The target is a putative 6-carboxy-5,6,7,8-tetrahydropterin synthase, or possibly one domain of it.

Target sequence: MEIKIEKKYHFYAAHRNKEAGEKCGRIHGHTYNIKCIFKFNEMNNGVTMLFSDIDKIVEPIIKQYDHYFLLFRDDPLCELLELANEPYIELPFETSAENMAIWIYNQIKTKLPIIEIQLGETKTSKIIYNEERIKH

Starting antibody Fv, numbered sequentially along each chain: VH: QVQLQESGAELVRPGASVKLSCKASGYIYIYSYINWVKQRPGQGLEWIGNISTYDGYTNYNQKFKDKATLTVDKSSNTAYIQLSSPTSEDSAVYYCTRTDFNLDYWGQGTTLTVSA VL: DIQLTQSPALMSASPGEKVTMTCSASSSVRNIYWYQQKPRSSPKPWIYLTSLLESGVPARFSGSGSGTSYSLTISSMEAEDAATYYCQQLTFRRVTFGGGTKLELK

All structures and effects on binding described here are computed, not measured.

## Mutant 1

The changes are heavy p.Asp100Arg and light p.Tyr48Thr, p.Leu49Phe and p.Glu54Arg. Heavy Asp100 grazes target Trp103 and Gln107. Light Leu49 rests on target Pro60, Ile61 and Gln64, while light Tyr48 contacts target Lys111 and light Glu54 pairs with its charge.

The set is predicted to be very harmful, and the starting design remains the incumbent. No reliable pose emerges. Added positive charge near target Lys111 may contribute.

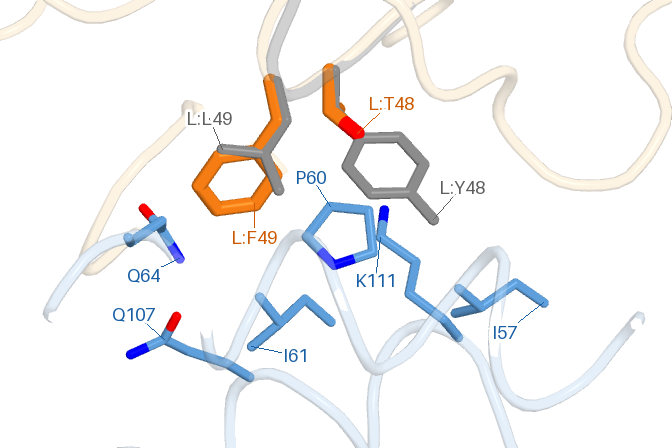
Light p.Leu49Phe and p.Tyr48Thr are overlaid on the incumbent's pose near target Pro60, Ile61 and Lys111, with old side chains gray, new ones orange and target residues blue. In every panel, a dashed line is a polar contact in that particular model; the text goes by what most predictions agree on, which may be fewer bonds.

## Mutant 2

Heavy p.Tyr33His and p.Tyr105Phe accompany light p.Leu49Phe and p.Leu52Gly. Heavy Tyr33 hydrogen-bonds to target Arg73 and contacts Pro92, and heavy Tyr105 brushes target Thr110. Both light leucines meet the target helix at Pro60.

The predicted effect is very harmful. The pose shifts, heavy His33 only skims target Arg73, and heavy Phe105 and light Gly52 make no lasting contact. Light Phe49 keeps the leucine's partners, but glycine at light 52 probably leaves the helix less well covered.

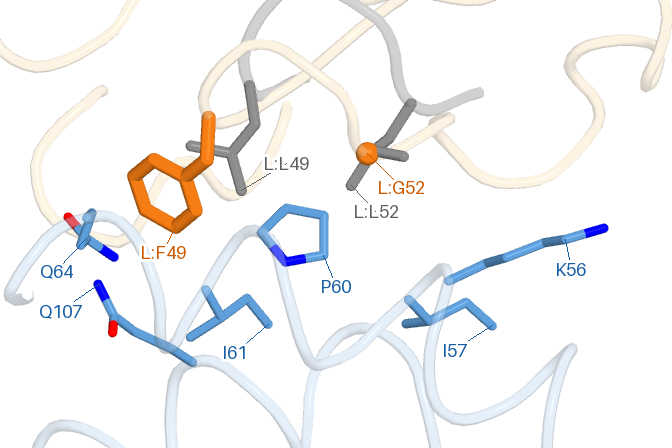
Light p.Leu49Phe and p.Leu52Gly are shown with target Ile57, Pro60, Ile61 and Gln64.

## Mutant 3

This mutant combines heavy p.Tyr33Leu, p.Asp55Tyr and p.Phe101Ser with light p.Arg93Phe. Heavy Tyr33 and Asp55 both engage target Arg73, the latter through a salt bridge. Heavy Phe101 lies against target Gln107, and light Arg93 pairs with target Glu90.

Together they are predicted to be very harmful. The complex cannot be modelled confidently, plausibly because charge pairing and aromatic packing are removed at once.

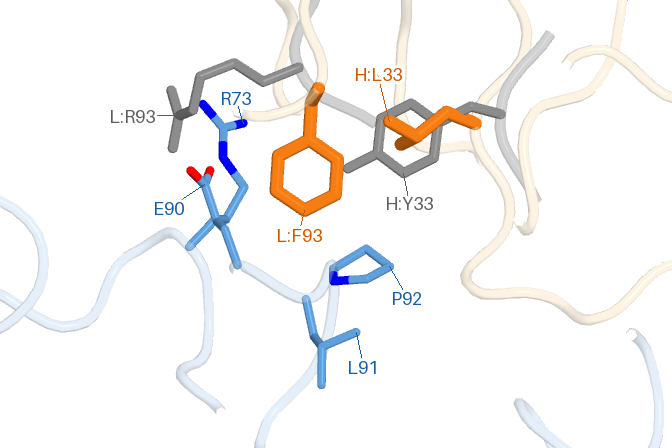
Light p.Arg93Phe and heavy p.Tyr33Leu appear with target Arg73, Glu90 and Pro92.

## Mutant 4

Heavy p.Phe101Tyr joins light p.Arg30Ser, p.Leu49Thr and p.Arg93Glu. In that order, the old residues contact target Gln107, Tyr68, the Pro60 helix and Glu90.

This combination is also predicted to be very harmful, with no dependable pose. Glutamate at light 93 would face the like charge of target Glu90, making repulsion one likely cause.

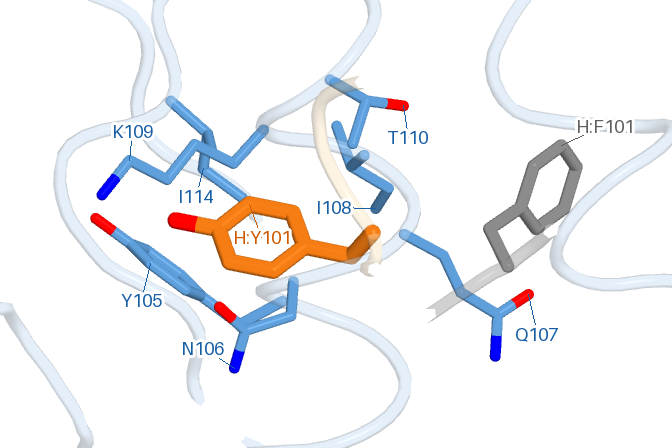
Heavy p.Phe101Tyr is overlaid on the incumbent's pose beside target Asn106, Gln107 and Thr110.

## Mutant 5

Light p.Phe92Leu and p.Val95Ser both fall in CDR-L3. Phe92 sits against target Arg73, Glu90 and Pro92, whereas Val95 has no stable contact.

The pair is predicted to be helpful and gives the new incumbent. Light Leu92 retains those partners and adds target Leu91, while light Ser95 makes no steady contact. Heavy Phe101 gains target Asn106, light Arg30 gains Ile89 and light Arg93 gains Glu82, although heavy Tyr29 loses Ile102 and Asn106. The smaller leucine may seat better against the target strand, but neither change is tested alone.

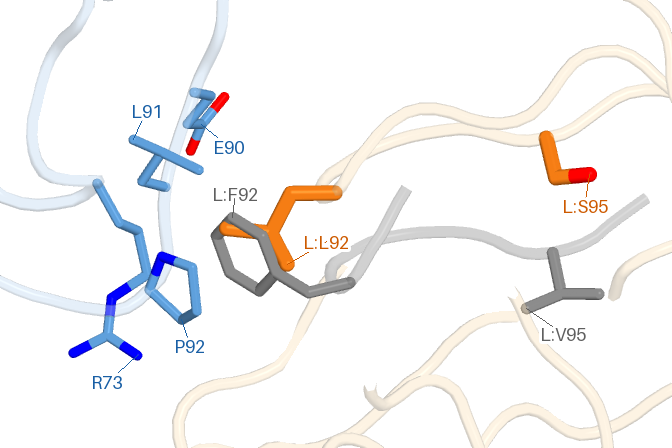
Light p.Phe92Leu and p.Val95Ser are shown with target Arg73, Glu90, Leu91 and Pro92.

## Mutant 6

The changes are heavy p.Phe101Tyr, p.Leu103Val and p.Asp104Ser, plus light p.Arg30Asn. In CDR-H3, Phe101 covers target Trp103, Asn106 and Gln107, while Leu103 and Asp104 lack steady contacts. Light Arg30 leans on target Tyr68 and Ile89.

Predicted to be helpful, this set is carried forward. Heavy Tyr101 keeps the ring's contacts, heavy Val103 reaches target Thr110, and heavy Ser104 stays unengaged. Light Asn30 contacts target Gln64 and Tyr68 and hydrogen-bonds to the Gln64 backbone, which a short amide suits. The light Leu53 backbone also bonds to target Lys111. These additions may share the credit.

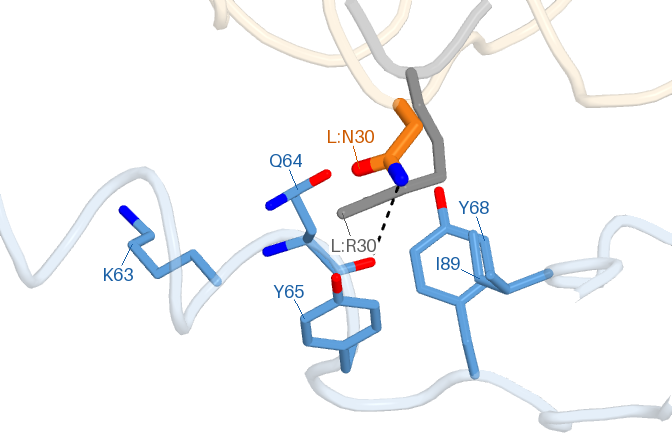
Light p.Arg30Asn appears with target Gln64, Tyr68 and Ile89.

## Mutant 7

Heavy p.Tyr31Phe is paired with light p.Leu49Phe. The CDR-H1 tyrosine contacts target Pro92, Phe93 and Trp103, and the CDR-L2 leucine contacts Pro60, Ile61 and Gln64.

The prediction is that this is very harmful. Heavy Phe31 loses target Trp103, and light Phe49 loses Pro60. Light Leu53 no longer bonds to target Lys111, and light Arg93 leaves Glu79 and packing against Glu82, despite some gains elsewhere. Every mutant with light Phe49 so far fares badly, suggesting that the ring fits this helix poorly.

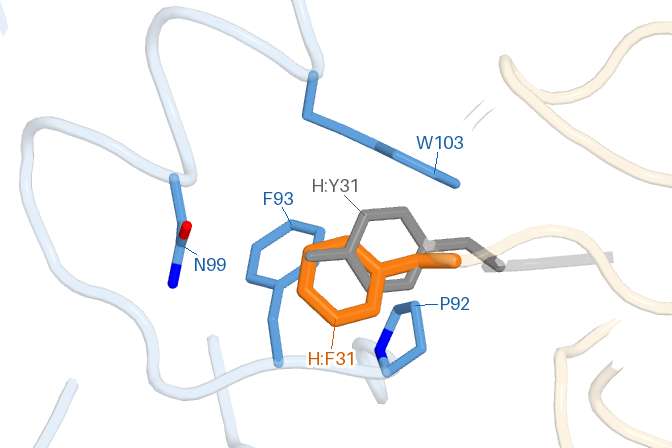
Heavy p.Tyr31Phe is shown with target Pro92, Phe93 and Trp103.

## Mutant 8

Heavy p.Tyr33Ile and p.Asn102Gln alter hydrogen-bonding residues. Tyr33 bonds to target Arg73, and Asn102 to target Gln64 and Gln107.

These changes are predicted to be harmless but bring no gain, so the incumbent stands. Heavy Ile33 loses contact, while heavy Gln102 keeps the Gln64 bond and simply rests on Gln107. Light Asn30 and Arg93 gain bonds to target Tyr68 and Tyr88, respectively, and light Leu49 loses Pro60. The bond from heavy Tyr33 appears dispensable.

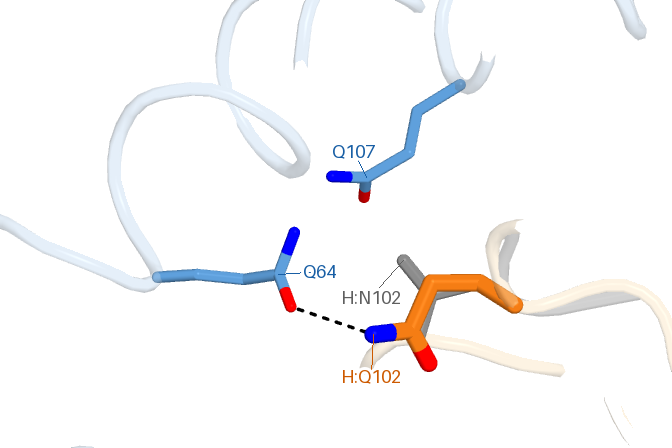
Heavy p.Asn102Gln appears with target Gln64 and Gln107.

## Mutant 9

Heavy p.Tyr33Glu, p.Ser52Phe and p.Thr53Leu come with light p.Glu54His. Heavy Tyr33 bonds to target Arg73, which heavy Ser52 just brushes. Heavy Thr53 and light Glu54 have no persistent partners in the incumbent.

The mutant is predicted to be helpful and becomes the incumbent. Of the new residues, only heavy Phe52 makes steady contact, settling on target Pro92. Aromatic rings pack well against proline, so this is a plausible, though unisolated, source of the gain.

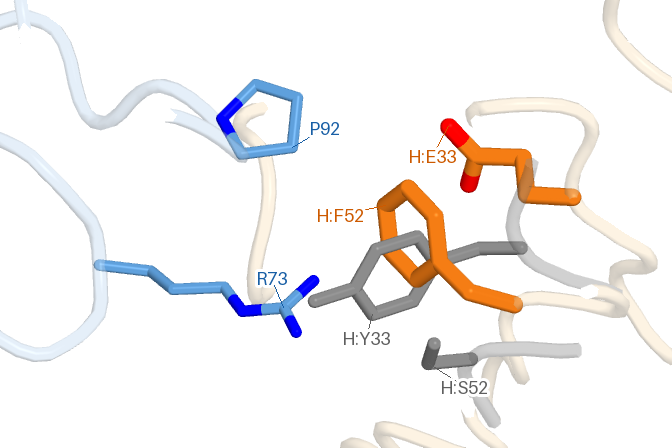
Heavy p.Ser52Phe and p.Tyr33Glu are shown with target Arg73 and Pro92.

## Mutant 10

Heavy p.Tyr57His and p.Tyr101Phe join light p.Leu52Val and p.Arg93Tyr. Heavy Tyr57 lies on target Arg73, and heavy Tyr101 on the Trp103 helix. Light Leu52 covers target Ile57 and Pro60, and light Arg93 forms salt bridges with target Glu79, Glu82 and Glu90.

The outcome is predicted to be very harmful. Both new heavy residues keep their partners, but heavy Asn102 loses its hydrogen bonds. Light Val52 misses target Ile57, and light Tyr93 merely rests on Glu90. Leaving the acidic cluster without its positive partner is probably costly.

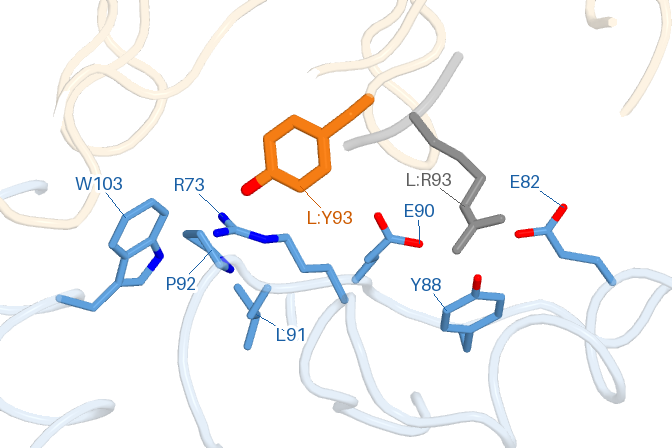
Light p.Arg93Tyr appears with target Glu82, Tyr88 and Glu90.

## Mutant 11

Heavy p.Asp55Tyr replaces the salt-bridge partner of target Arg73, and light p.Leu52Asp replaces the leucine on target Ile57 and Pro60.

The two are predicted to be very harmful, and no trustworthy pose results. Losing a charge pair while placing a carboxylate against nonpolar residues could explain this.

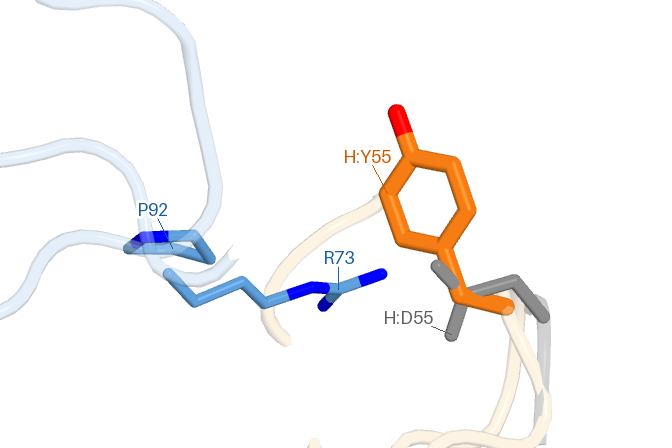
Heavy p.Asp55Tyr is overlaid on the incumbent's pose near target Arg73 and Pro92.

## Mutant 12

Here light p.Leu52Asp, again opposite target Ile57 and Pro60, accompanies heavy p.Val103Leu, at the residue touching target Thr110.

The predicted effect is again very harmful. Light Asp52 only grazes target Lys56 and Pro60, and heavy Leu103 only grazes Thr110 and Lys111. Heavy Phe52 also leaves target Pro92, although heavy Tyr29 and light Tyr48 gain contacts. Both new side chains seem to fit less closely than those they replace.

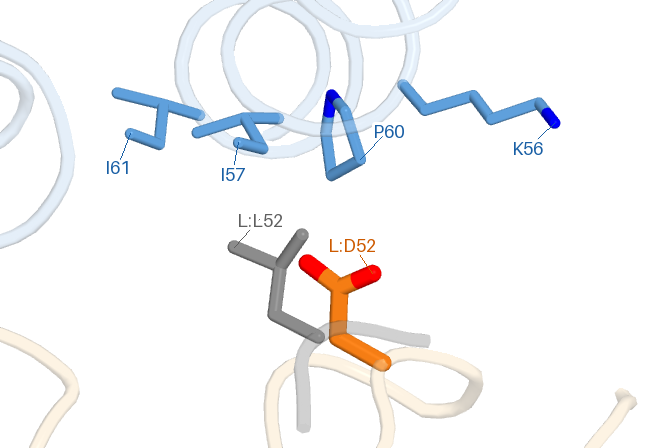
Light p.Leu52Asp is shown with target Lys56, Ile57 and Pro60.

## Mutant 13

The changes are heavy p.Tyr101His and light p.Arg93Asn. The tyrosine spans target Trp103, Asn106 and Gln107, and the arginine engages the target's glutamate cluster.

This pair is predicted to be harmful. Heavy His101 loses target Trp103, which heavy Tyr29 picks up. Light Asn93 hydrogen-bonds to target Glu82 and Glu90, but a neutral amide probably cannot replace the salt bridges.

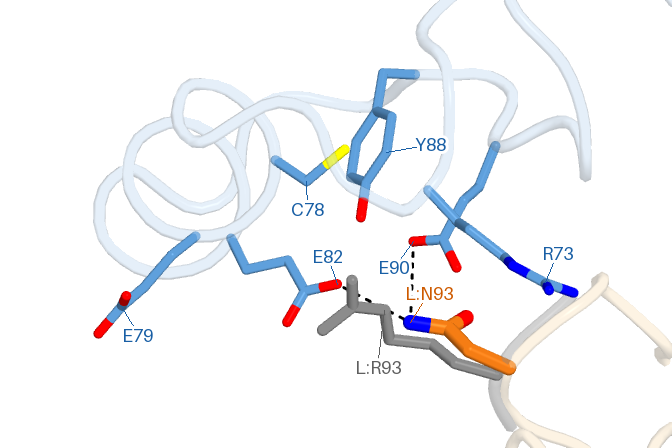
Light p.Arg93Asn appears with target Glu79, Glu82 and Glu90.

## Mutant 14

Heavy p.Tyr101Phe removes the hydroxyl from the ring on the target's Trp103 helix. Light p.Leu52Ala shortens the side chain on target Ile57 and Pro60.

The changes are predicted to be harmful. Heavy Phe101 keeps its contacts, whereas light Ala52 scarcely reaches target Lys56 and Pro60. Hydrogen bonds from heavy Asn102 to target Gln107 and from light Leu53 to target Lys111 disappear. Reduced nonpolar packing at light 52 is a likely contributor.

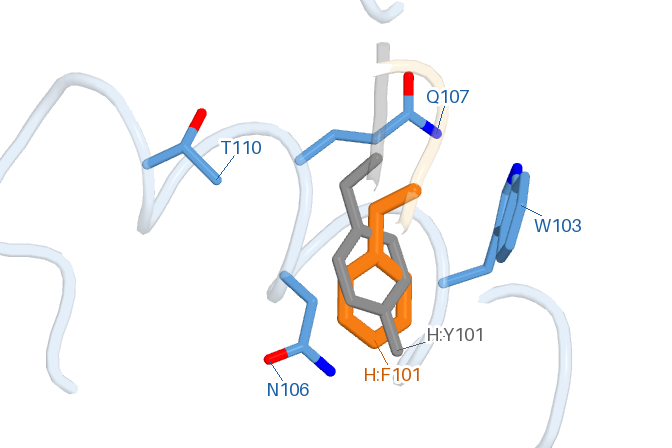
Heavy p.Tyr101Phe is shown with target Trp103, Asn106 and Gln107.

## What the predictions favor

The best design is mutant 9, which also carries the changes of mutants 5 and 6. It has a confidently modelled interface and is predicted to bind far better than the starting design.

Final sequence: VH: QVQLQESGAELVRPGASVKLSCKASGYIYIYSEINWVKQRPGQGLEWIGNIFLYDGYTNYNQKFKDKATLTVDKSSNTAYIQLSSPTSEDSAVYYCTRTDYNVSYWGQGTTLTVSA VL: DIQLTQSPALMSASPGEKVTMTCSASSSVNNIYWYQQKPRSSPKPWIYLTSLLHSGVPARFSGSGSGTSYSLTISSMEAEDAATYYCQQLTLRRSTFGGGTKLELK

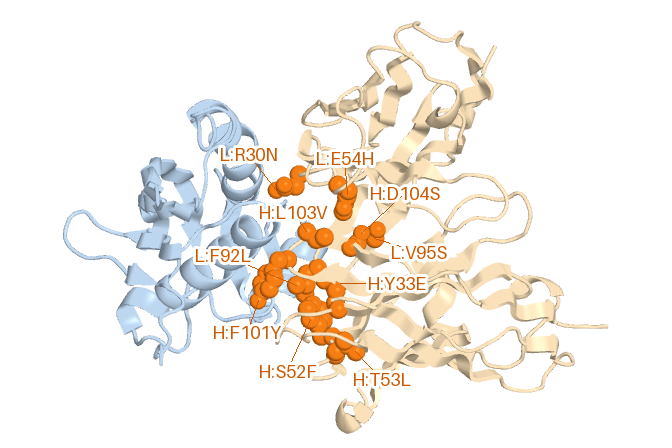
The whole final complex is shown with the target pale blue, the binder pale orange and side chains that differ from the start as orange spheres.

The predictions favor leucines at light 49 and 52 against the target helix bearing Ile57, Pro60 and Ile61. They favor complementary charges, with light Arg93 facing target Glu79, Glu82 and Glu90, light Arg94 facing Glu82, and heavy Asp55 facing Arg73. Target Pro92 suits nonpolar cover from heavy Tyr31, heavy Phe52 and light Leu92. The target helix from Trp103 to Thr110 suits heavy Tyr101 and Val103, while amides at heavy 102 and light 30 supply hydrogen bonds around target Gln64. Heavy 33 need not contact the target.

The choices to avoid are phenylalanine at light 49, smaller or acidic residues at light 52, tyrosine at heavy 55 and loss of the positive charge at light 93. Because every mutant combines changes, these preferences are inferred from recurring patterns.